Target, a gamma-butyrobetaine hydroxylase-like N-terminal domain-containing protein from unclassified Gemmatimonadota: MATKPVPLEVTRANQCDVRIRWSDGHDAVYPAPYLRERCPCAICQKADSPEHAGVQLLAIAAVGQYAIQLAWSDGHAAGVYSYDYLRGICPCSQCATES

Starting design, a 94-residue minibinder: SGPSGLFNAENIMGLAEGMKDEEPEDKVEFTPEGSFKQSARAYFIILKRKGKDVDKAIDFVKKKLKEVAKIKSEEEQIEALERIRKELMDYVNN

A model of the two together, with the target as the first chain:
């Protein structure tokens, strides 16, 4: 069983994006619209239109040792993004070239 | 944090102060105290935007934190904080 990467640091970047520095050396900035449209909660899985270059990330908080919770300017706060999920959608150039 | 037996009443009740602060922090805190404070602030921000009763939610958290302050085990305090967070999340999403 392989050890999965974990975040060493999670910060808000550019006042609206999420930056994660991973234990395996990956360093990724997740744009706010990218995360918002990929919110894993059941409500968002119903897929309202892609929404929002203008959506802002209002707050980030850790949930236990396994996830972060994101709160959005459109009033959505049901999204709990596991670290496994975030690693799987990592947009960094290393992840884009590793397939 | 290293001083796990230092979740005393002053530290726990200090979590309730500043919870209406709408300025997001730039760095996620992974300690139980820091993550709880950040979560509560996030939920209060959303409650305010949804027009829900933020003061009621804050009073709920304050009452629960008084109970957490009486808990002697750090592990049980952490579990109690997590339960409060989940209750807030449910309130925000309903």

The site lies mainly on the target's strands and is rich in small and aliphatic side chains. A binder loop runs along one strand, with Asp26 and Val28 making backbone hydrogen bonds to target Arg12 and Val10. The binder's second helix crosses target residues Leu58 to Ala62 and reaches Gln69, Ala71 and Ala77. All structures here are predicted, and every binding outcome is inferred from them rather than measured.

## Mutant 1: S35F

The predicted effect of S35F on binding is strongly unfavorable. Ser35, in the binder's second helix, rests against target Ala62, whereas the mutant cannot be placed reliably on the target. A phenyl ring probably needs more room than this spot offers. The starting design remains the current lead.

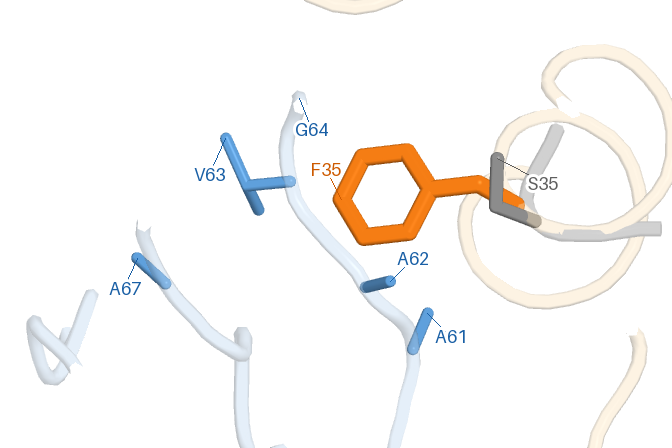
S35F laid onto the earlier pose near target Ala61, Ala62 and Val63, with the old side chain gray, the new one orange and target residues blue. Dashes in these pictures mark polar contacts in a single prediction; the text goes by what most predictions agree on, which may be fewer bonds.

## Mutant 2: F30L and N93M

Carrying F30L and N93M, the binder is predicted to bind about as well as the current lead. Loop residue Phe30 lies against target Val10 and Ala62, which the smaller leucine only grazes. In the fourth helix, Met93 settles on target Ala78, which asparagine hardly reaches. A loss and a gain may cancel, or neither may matter. Neither edit is kept.

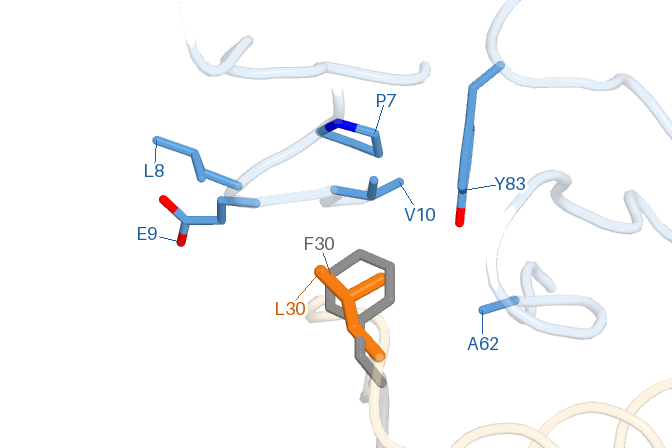
F30L beside target Pro7, Leu8, Val10, Ala62 and Tyr83.

## Mutant 3: K27N and I46Y

With K27N and I46Y present, the binder's hold is expected to loosen. In the current lead, Lys27 lies across target Glu9 and Thr11, and Ile46 fits against target Ala71, Gly75 and Ala77. The mutant has no dependable bound structure. Tyrosine may be too bulky, but the loss of lysine could also be responsible, and both edits are dropped.

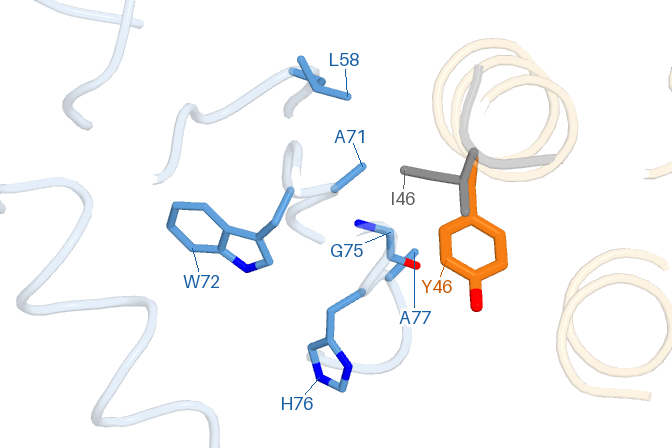
I46Y laid onto the earlier pose near target Ala71, Gly75 and Ala77.

## Mutant 4: A42G

Relative to the current lead, A42G is predicted to bind about the same. Ala42, in the second helix, only brushes target Ala59, Gln69 and Ala71, and glycine retains a faint contact with Ala59. The methyl group apparently contributes little. The lead stands.

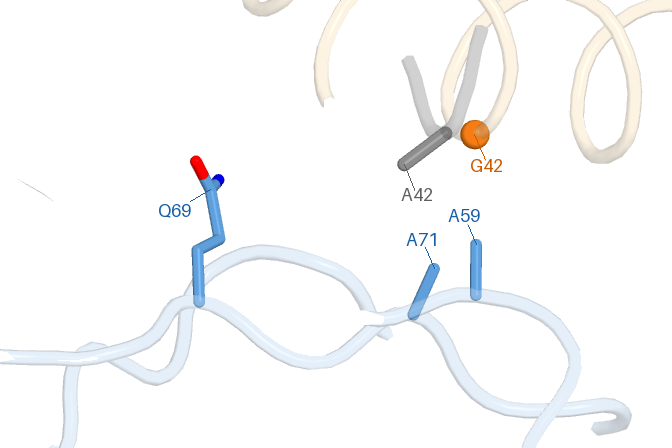
A42G facing target Ala59, Gln69 and Ala71.

## Mutant 5: I45M

I45M makes little difference to computed binding. Isoleucine and methionine both reach from the second helix to target Leu58, so one nonpolar side chain seems to substitute for the other. The edit is not retained.

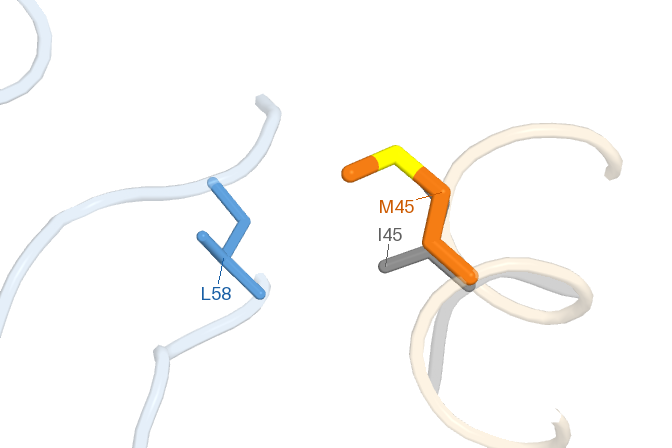
I45M next to target Leu58.

## Mutant 6: E82K

E82K is modelled as neutral for binding and is set aside. Glu82, in the fourth helix, skims target Val63 and Gly64, while lysine makes no lasting contact. Neither target residue is charged, which may explain why the charge reversal is tolerated.

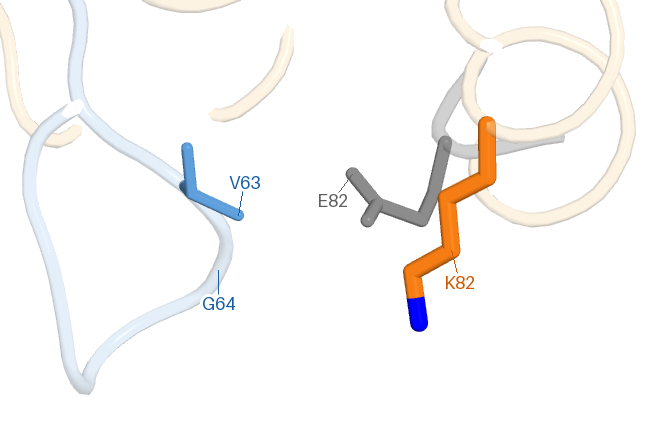
E82K near target Val63 and Gly64.

## Mutant 7: K50L

The predicted effect of K50L is negligible. Lys50, in the second helix, just reaches target Gly75, and leucine finds no stable partner. Elsewhere, binder Pro24 eases off target Arg12. Added hydrophobicity presumably needs a surface to cover, and the current lead is unchanged.

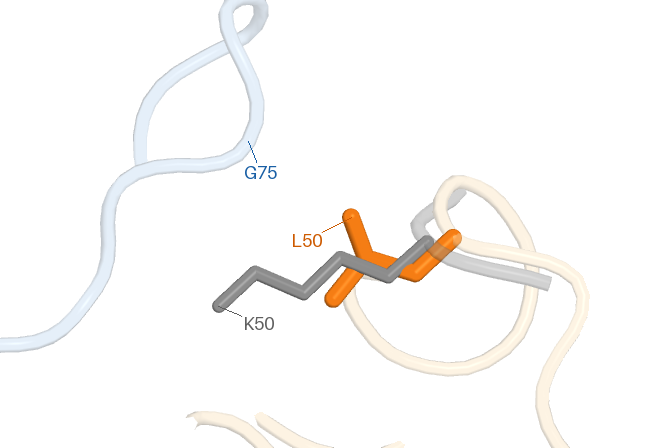
K50L near target Gly75.

## Mutant 8: A42L

Carrying A42L, the binder improves in predicted binding. Where alanine makes only glancing contacts, leucine nestles against target Ala59, Ile60, Gln69, Leu70 and Ala71, although binder Pro24 draws back from target Arg12. Together with the neutral glycine mutant, this suggests that alanine leaves a space over the strands that a larger nonpolar side chain can fill. This mutant becomes the current lead.

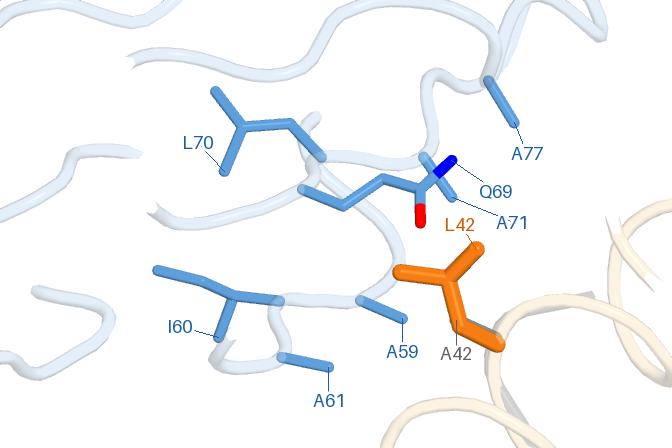
A42L among target Ala59, Ile60, Gln69, Leu70 and Ala71.

## Mutant 9: V28F and R49A

With V28F and R49A present, the binder's hold is expected to loosen sharply, and no convincing complex emerges. Val28 normally tucks against target Val10, Ile60 and Ala62, while binder Arg49 leans on target Leu58 and Ser73 and hydrogen-bonds to the latter's backbone. The ring may crowd the loop, and alanine cannot make arginine's bond. Either could account for the result, and both are discarded.

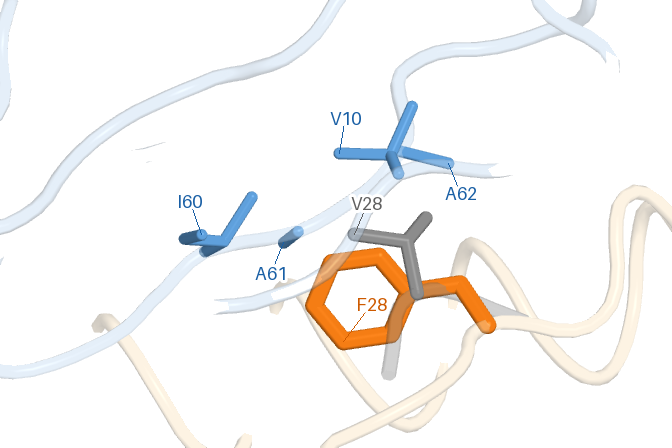
V28F beside target Val10, Ile60, Ala61 and Ala62.

## Mutant 10: S35A

Relative to the current lead, S35A is expected to bind about equally well and is not adopted. Serine's contact with target Ala62 gives way to light touches on Ala61 and Ala62. Set beside S35F, this suggests that small size matters more here than the hydroxyl group.

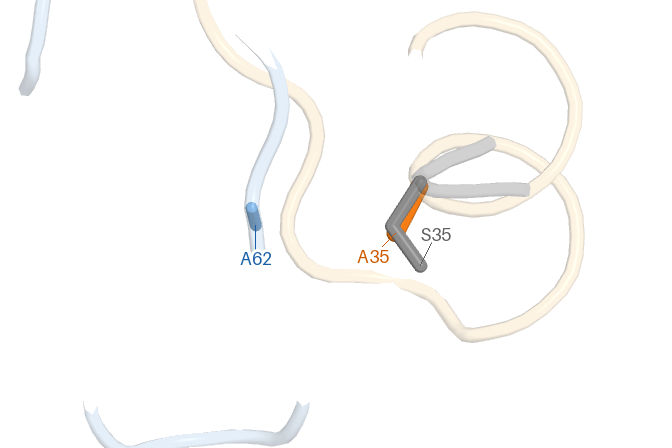
S35A next to target Ala62.

## Mutant 11: V28Y

V28Y greatly impairs predicted binding and is rejected. Valine pairs its backbone with target Val10 and fits its side chain among Val10, Ile60 and Ala62, but with tyrosine the binder's placement becomes uncertain. This single edit supports the inference that the nonpolar niche cannot accommodate an aromatic ring.

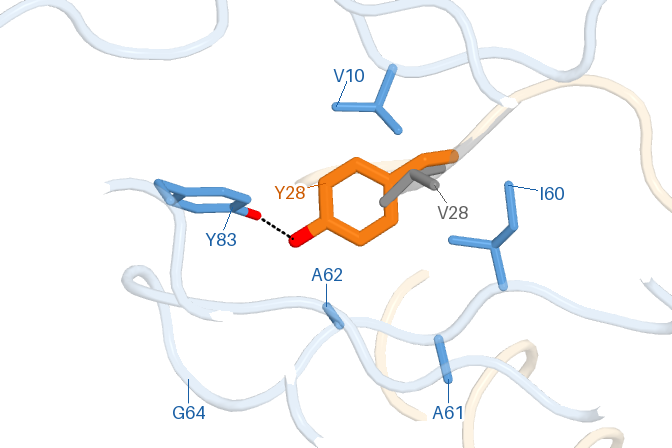
V28Y among target Val10, Ile60, Ala62 and Tyr83.

## Mutant 12: P24F

P24F is computed to be neutral for binding. Loop residue Pro24 lightly touches target Arg12 and Leu58, whereas phenylalanine lies against Arg12. The closer contact brings no evident benefit, perhaps because it is at the rim of the site. Proline stays.

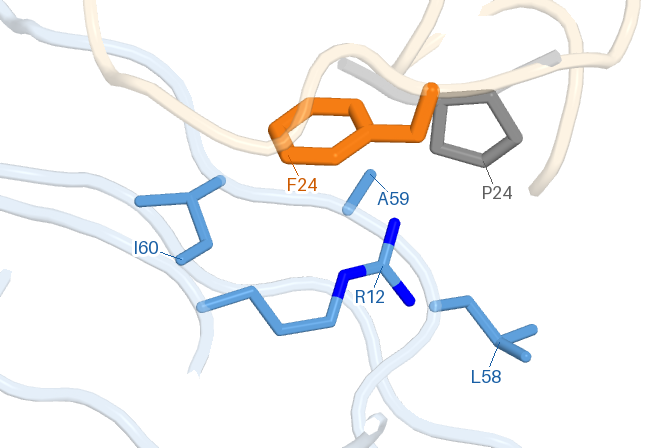
P24F near target Arg12 and Leu58.

## Mutant 13: D59K

The expected effect of D59K on binding is essentially nil. Neither aspartate nor lysine at this position in the binder's third helix makes a persistent target contact, which probably explains the indifference to charge. The edit is left out.

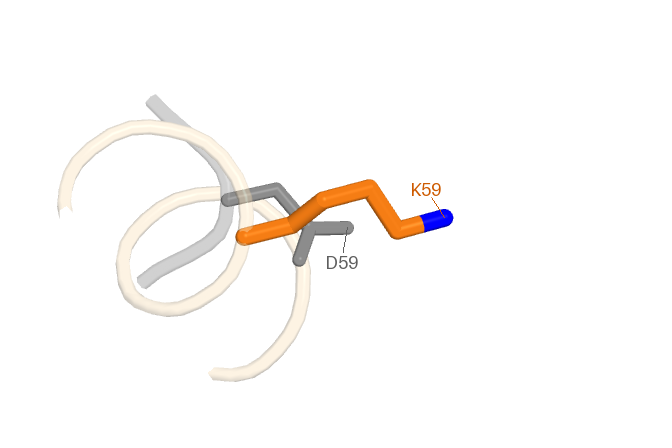
D59K, with no target residue close enough to be drawn.

## Mutant 14: Q38R and I46D

Carrying Q38R and I46D, the binder is severely impaired in predicted binding and lacks a reliable docked position. In the current lead, Gln38 meets target Ala61, and Ile46 covers target Ala71, Gly75 and Ala77. Burying aspartate on that nonpolar patch would probably be costly, though the long, charged arginine may share the blame. Neither edit goes forward.

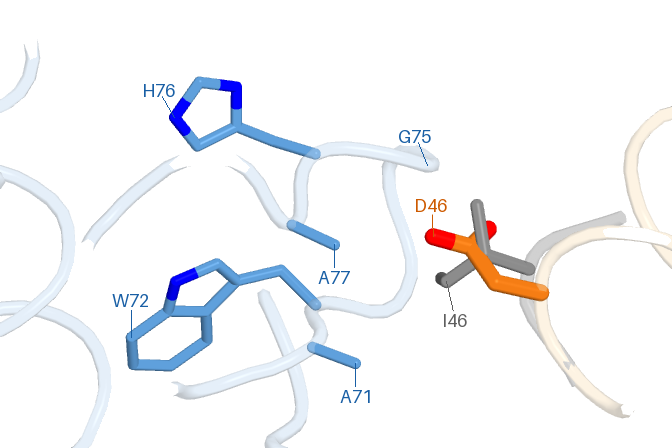
I46D laid onto the earlier pose near target Ala71, Gly75 and Ala77.

## Mutant 15: V28L and Q38D

Given V28L and Q38D, the binder's modelled hold loosens. Leu28 preserves valine's contacts and adds target Ala61, which Asp38 also touches, as glutamine does. However, binder Asp26 loses its salt bridge to target Arg12, and binder Ser35 and Ile46 ease off target Ala62 and Gly75. Leucine's shape or aspartate's charge may shift the fit. The current lead stands.

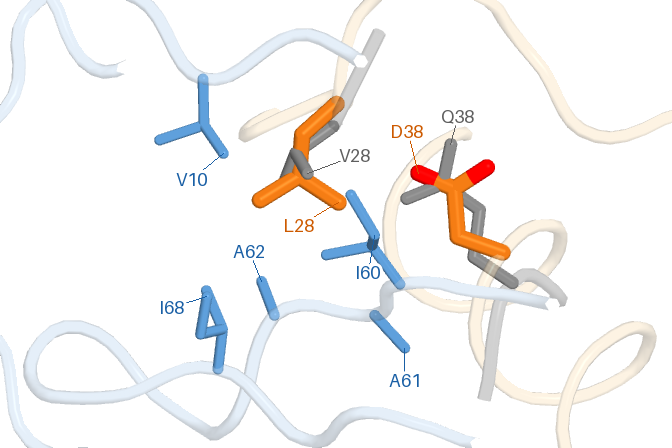
V28L and Q38D with target Val10, Ile60, Ala61, Ala62 and Ile68.

## Mutant 16: Q38E and S39T

Relative to the current lead, the mutant with Q38E and S39T is predicted to bind worse. Local contacts do little to explain this: Glu38 still meets target Ala61, and Thr39, like serine, grazes Ala61 and Ala62. Farther away, the salt bridge to target Arg12 disappears, and binder Leu42 loses its packing against target Ile60 and Leu70. The new charge or the extra methyl group may displace the helix, and both edits are dropped.

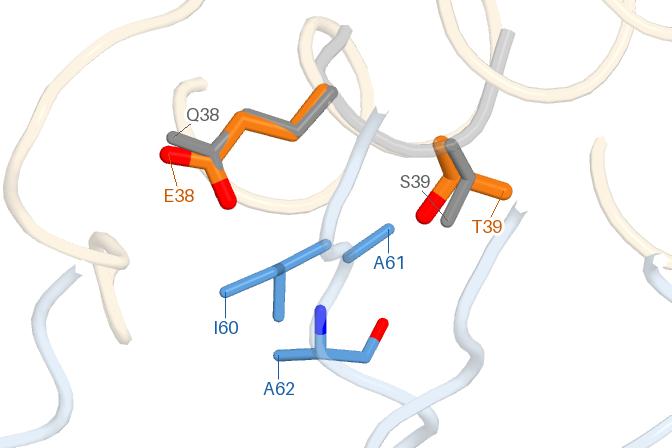
Q38E and S39T facing target Ile60, Ala61 and Ala62.

## Mutant 17: V28I and I45Y

V28I and I45Y together improve predicted binding. Ile28 keeps valine's backbone bond and packing and extends to target Ala61 and Ile68, while Tyr45 largely gives up the contact with target Leu58. Nearby, binder Phe30 shifts from target Val10 and Ala62 to Pro7 and Leu8, Asp26 closes on target Arg12, and Ser35 leaves target Ala62. Isoleucine may fill the niche better while preserving valine's strand-favoring beta branch, but neither edit is tested alone. Both enter the current lead.

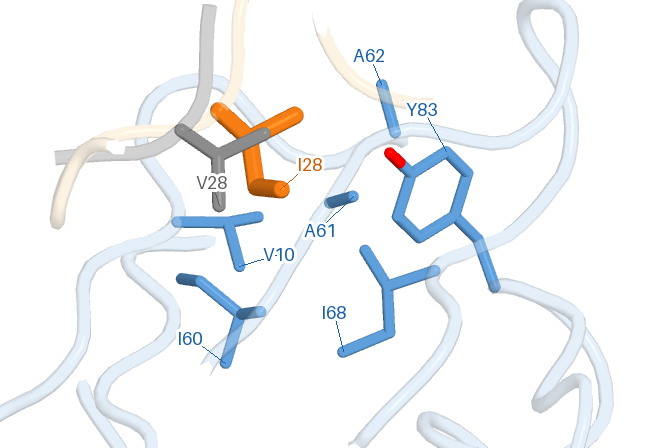
V28I among target Val10, Ile60, Ala61, Ala62 and Ile68.

## Mutant 18: Q38H

Q38H is predicted to be strongly destabilizing for binding. In the current lead, Gln38 both touches target Ala61 and hydrogen-bonds to the backbone of target Ala62. Histidine keeps only the Ala61 contact, and a new backbone hydrogen bond from binder Phe30 to target Gln65 does not compensate. The ring probably cannot match the reach and geometry of the flexible amide, so glutamine stays.

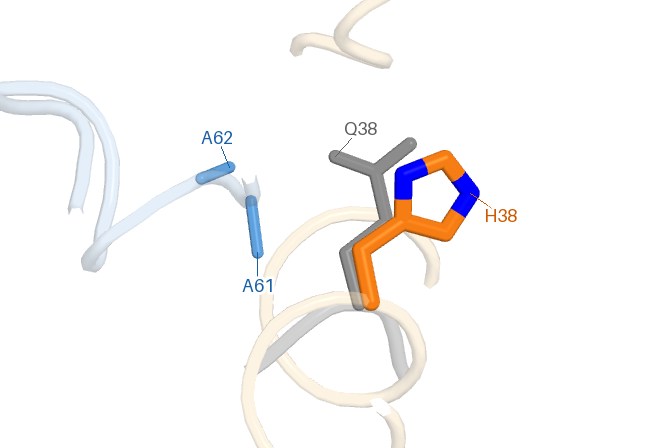
Q38H beside target Ala61 and Ala62.

## Mutant 19: N93L

The predicted effect of N93L on binding is favorable, and the edit is kept. Asn93 has no consistent partner, whereas leucine rests on target Ala78. Binder Ser35 also gains a hydrogen bond to target Gln65. Extra nonpolar burial is a plausible cause. Methionine reaches the same alanine in mutant 2 without a net gain, so side-chain shape or the accompanying edits may matter.

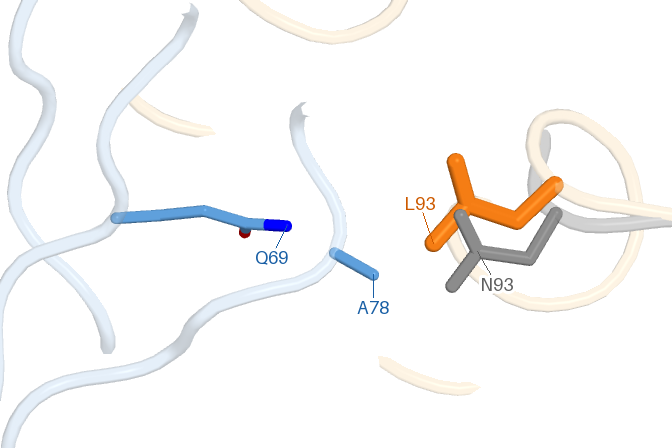
N93L near target Gln69 and Ala78.

## The resulting design

The best design combines V28I, A42L, I45Y and N93L: SGPSGLFNAENIMGLAEGMKDEEPEDKIEFTPEGSFKQSARLYFYILKRKGKDVDKAIDFVKKKLKEVAKIKSEEEQIEALERIRKELMDYVLN

It is predicted to bind far better than the starting design, and its interface is modelled with confidence.

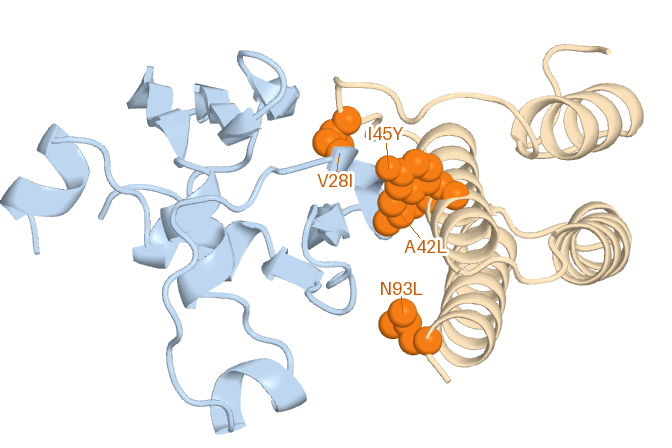
The whole final complex, with the target pale blue, the binder pale orange and the side chains that differ from the start as orange spheres.

## What the target asks of a binder

The predictions favor a binder loop paired with the target's strand, with Asp26 and Lys27 forming salt bridges to target Arg12 and Glu9. They also favor aliphatic side chains on the nonpolar patches: Ile28 against target Val10, Ile60 and Ile68, Leu42 over the strands (against target Ala61 and Gln69 in the final model), Ile46 on target Ala77, and Leu93 on target Ala78. The evidence for Ile28 comes only in company with Tyr45, and that for Ile46 only from paired edits.

Near target Ala62, the predictions favor a small residue at binder position 35 and glutamine at 38, whose amide can bond to the target backbone. They argue against aromatic rings at 28 and 35 and histidine at 38, and less certainly against charge at 38 and aspartate or tyrosine at 46. The edits tried at peripheral positions 24, 50, 59 and 82 offer no predicted gain.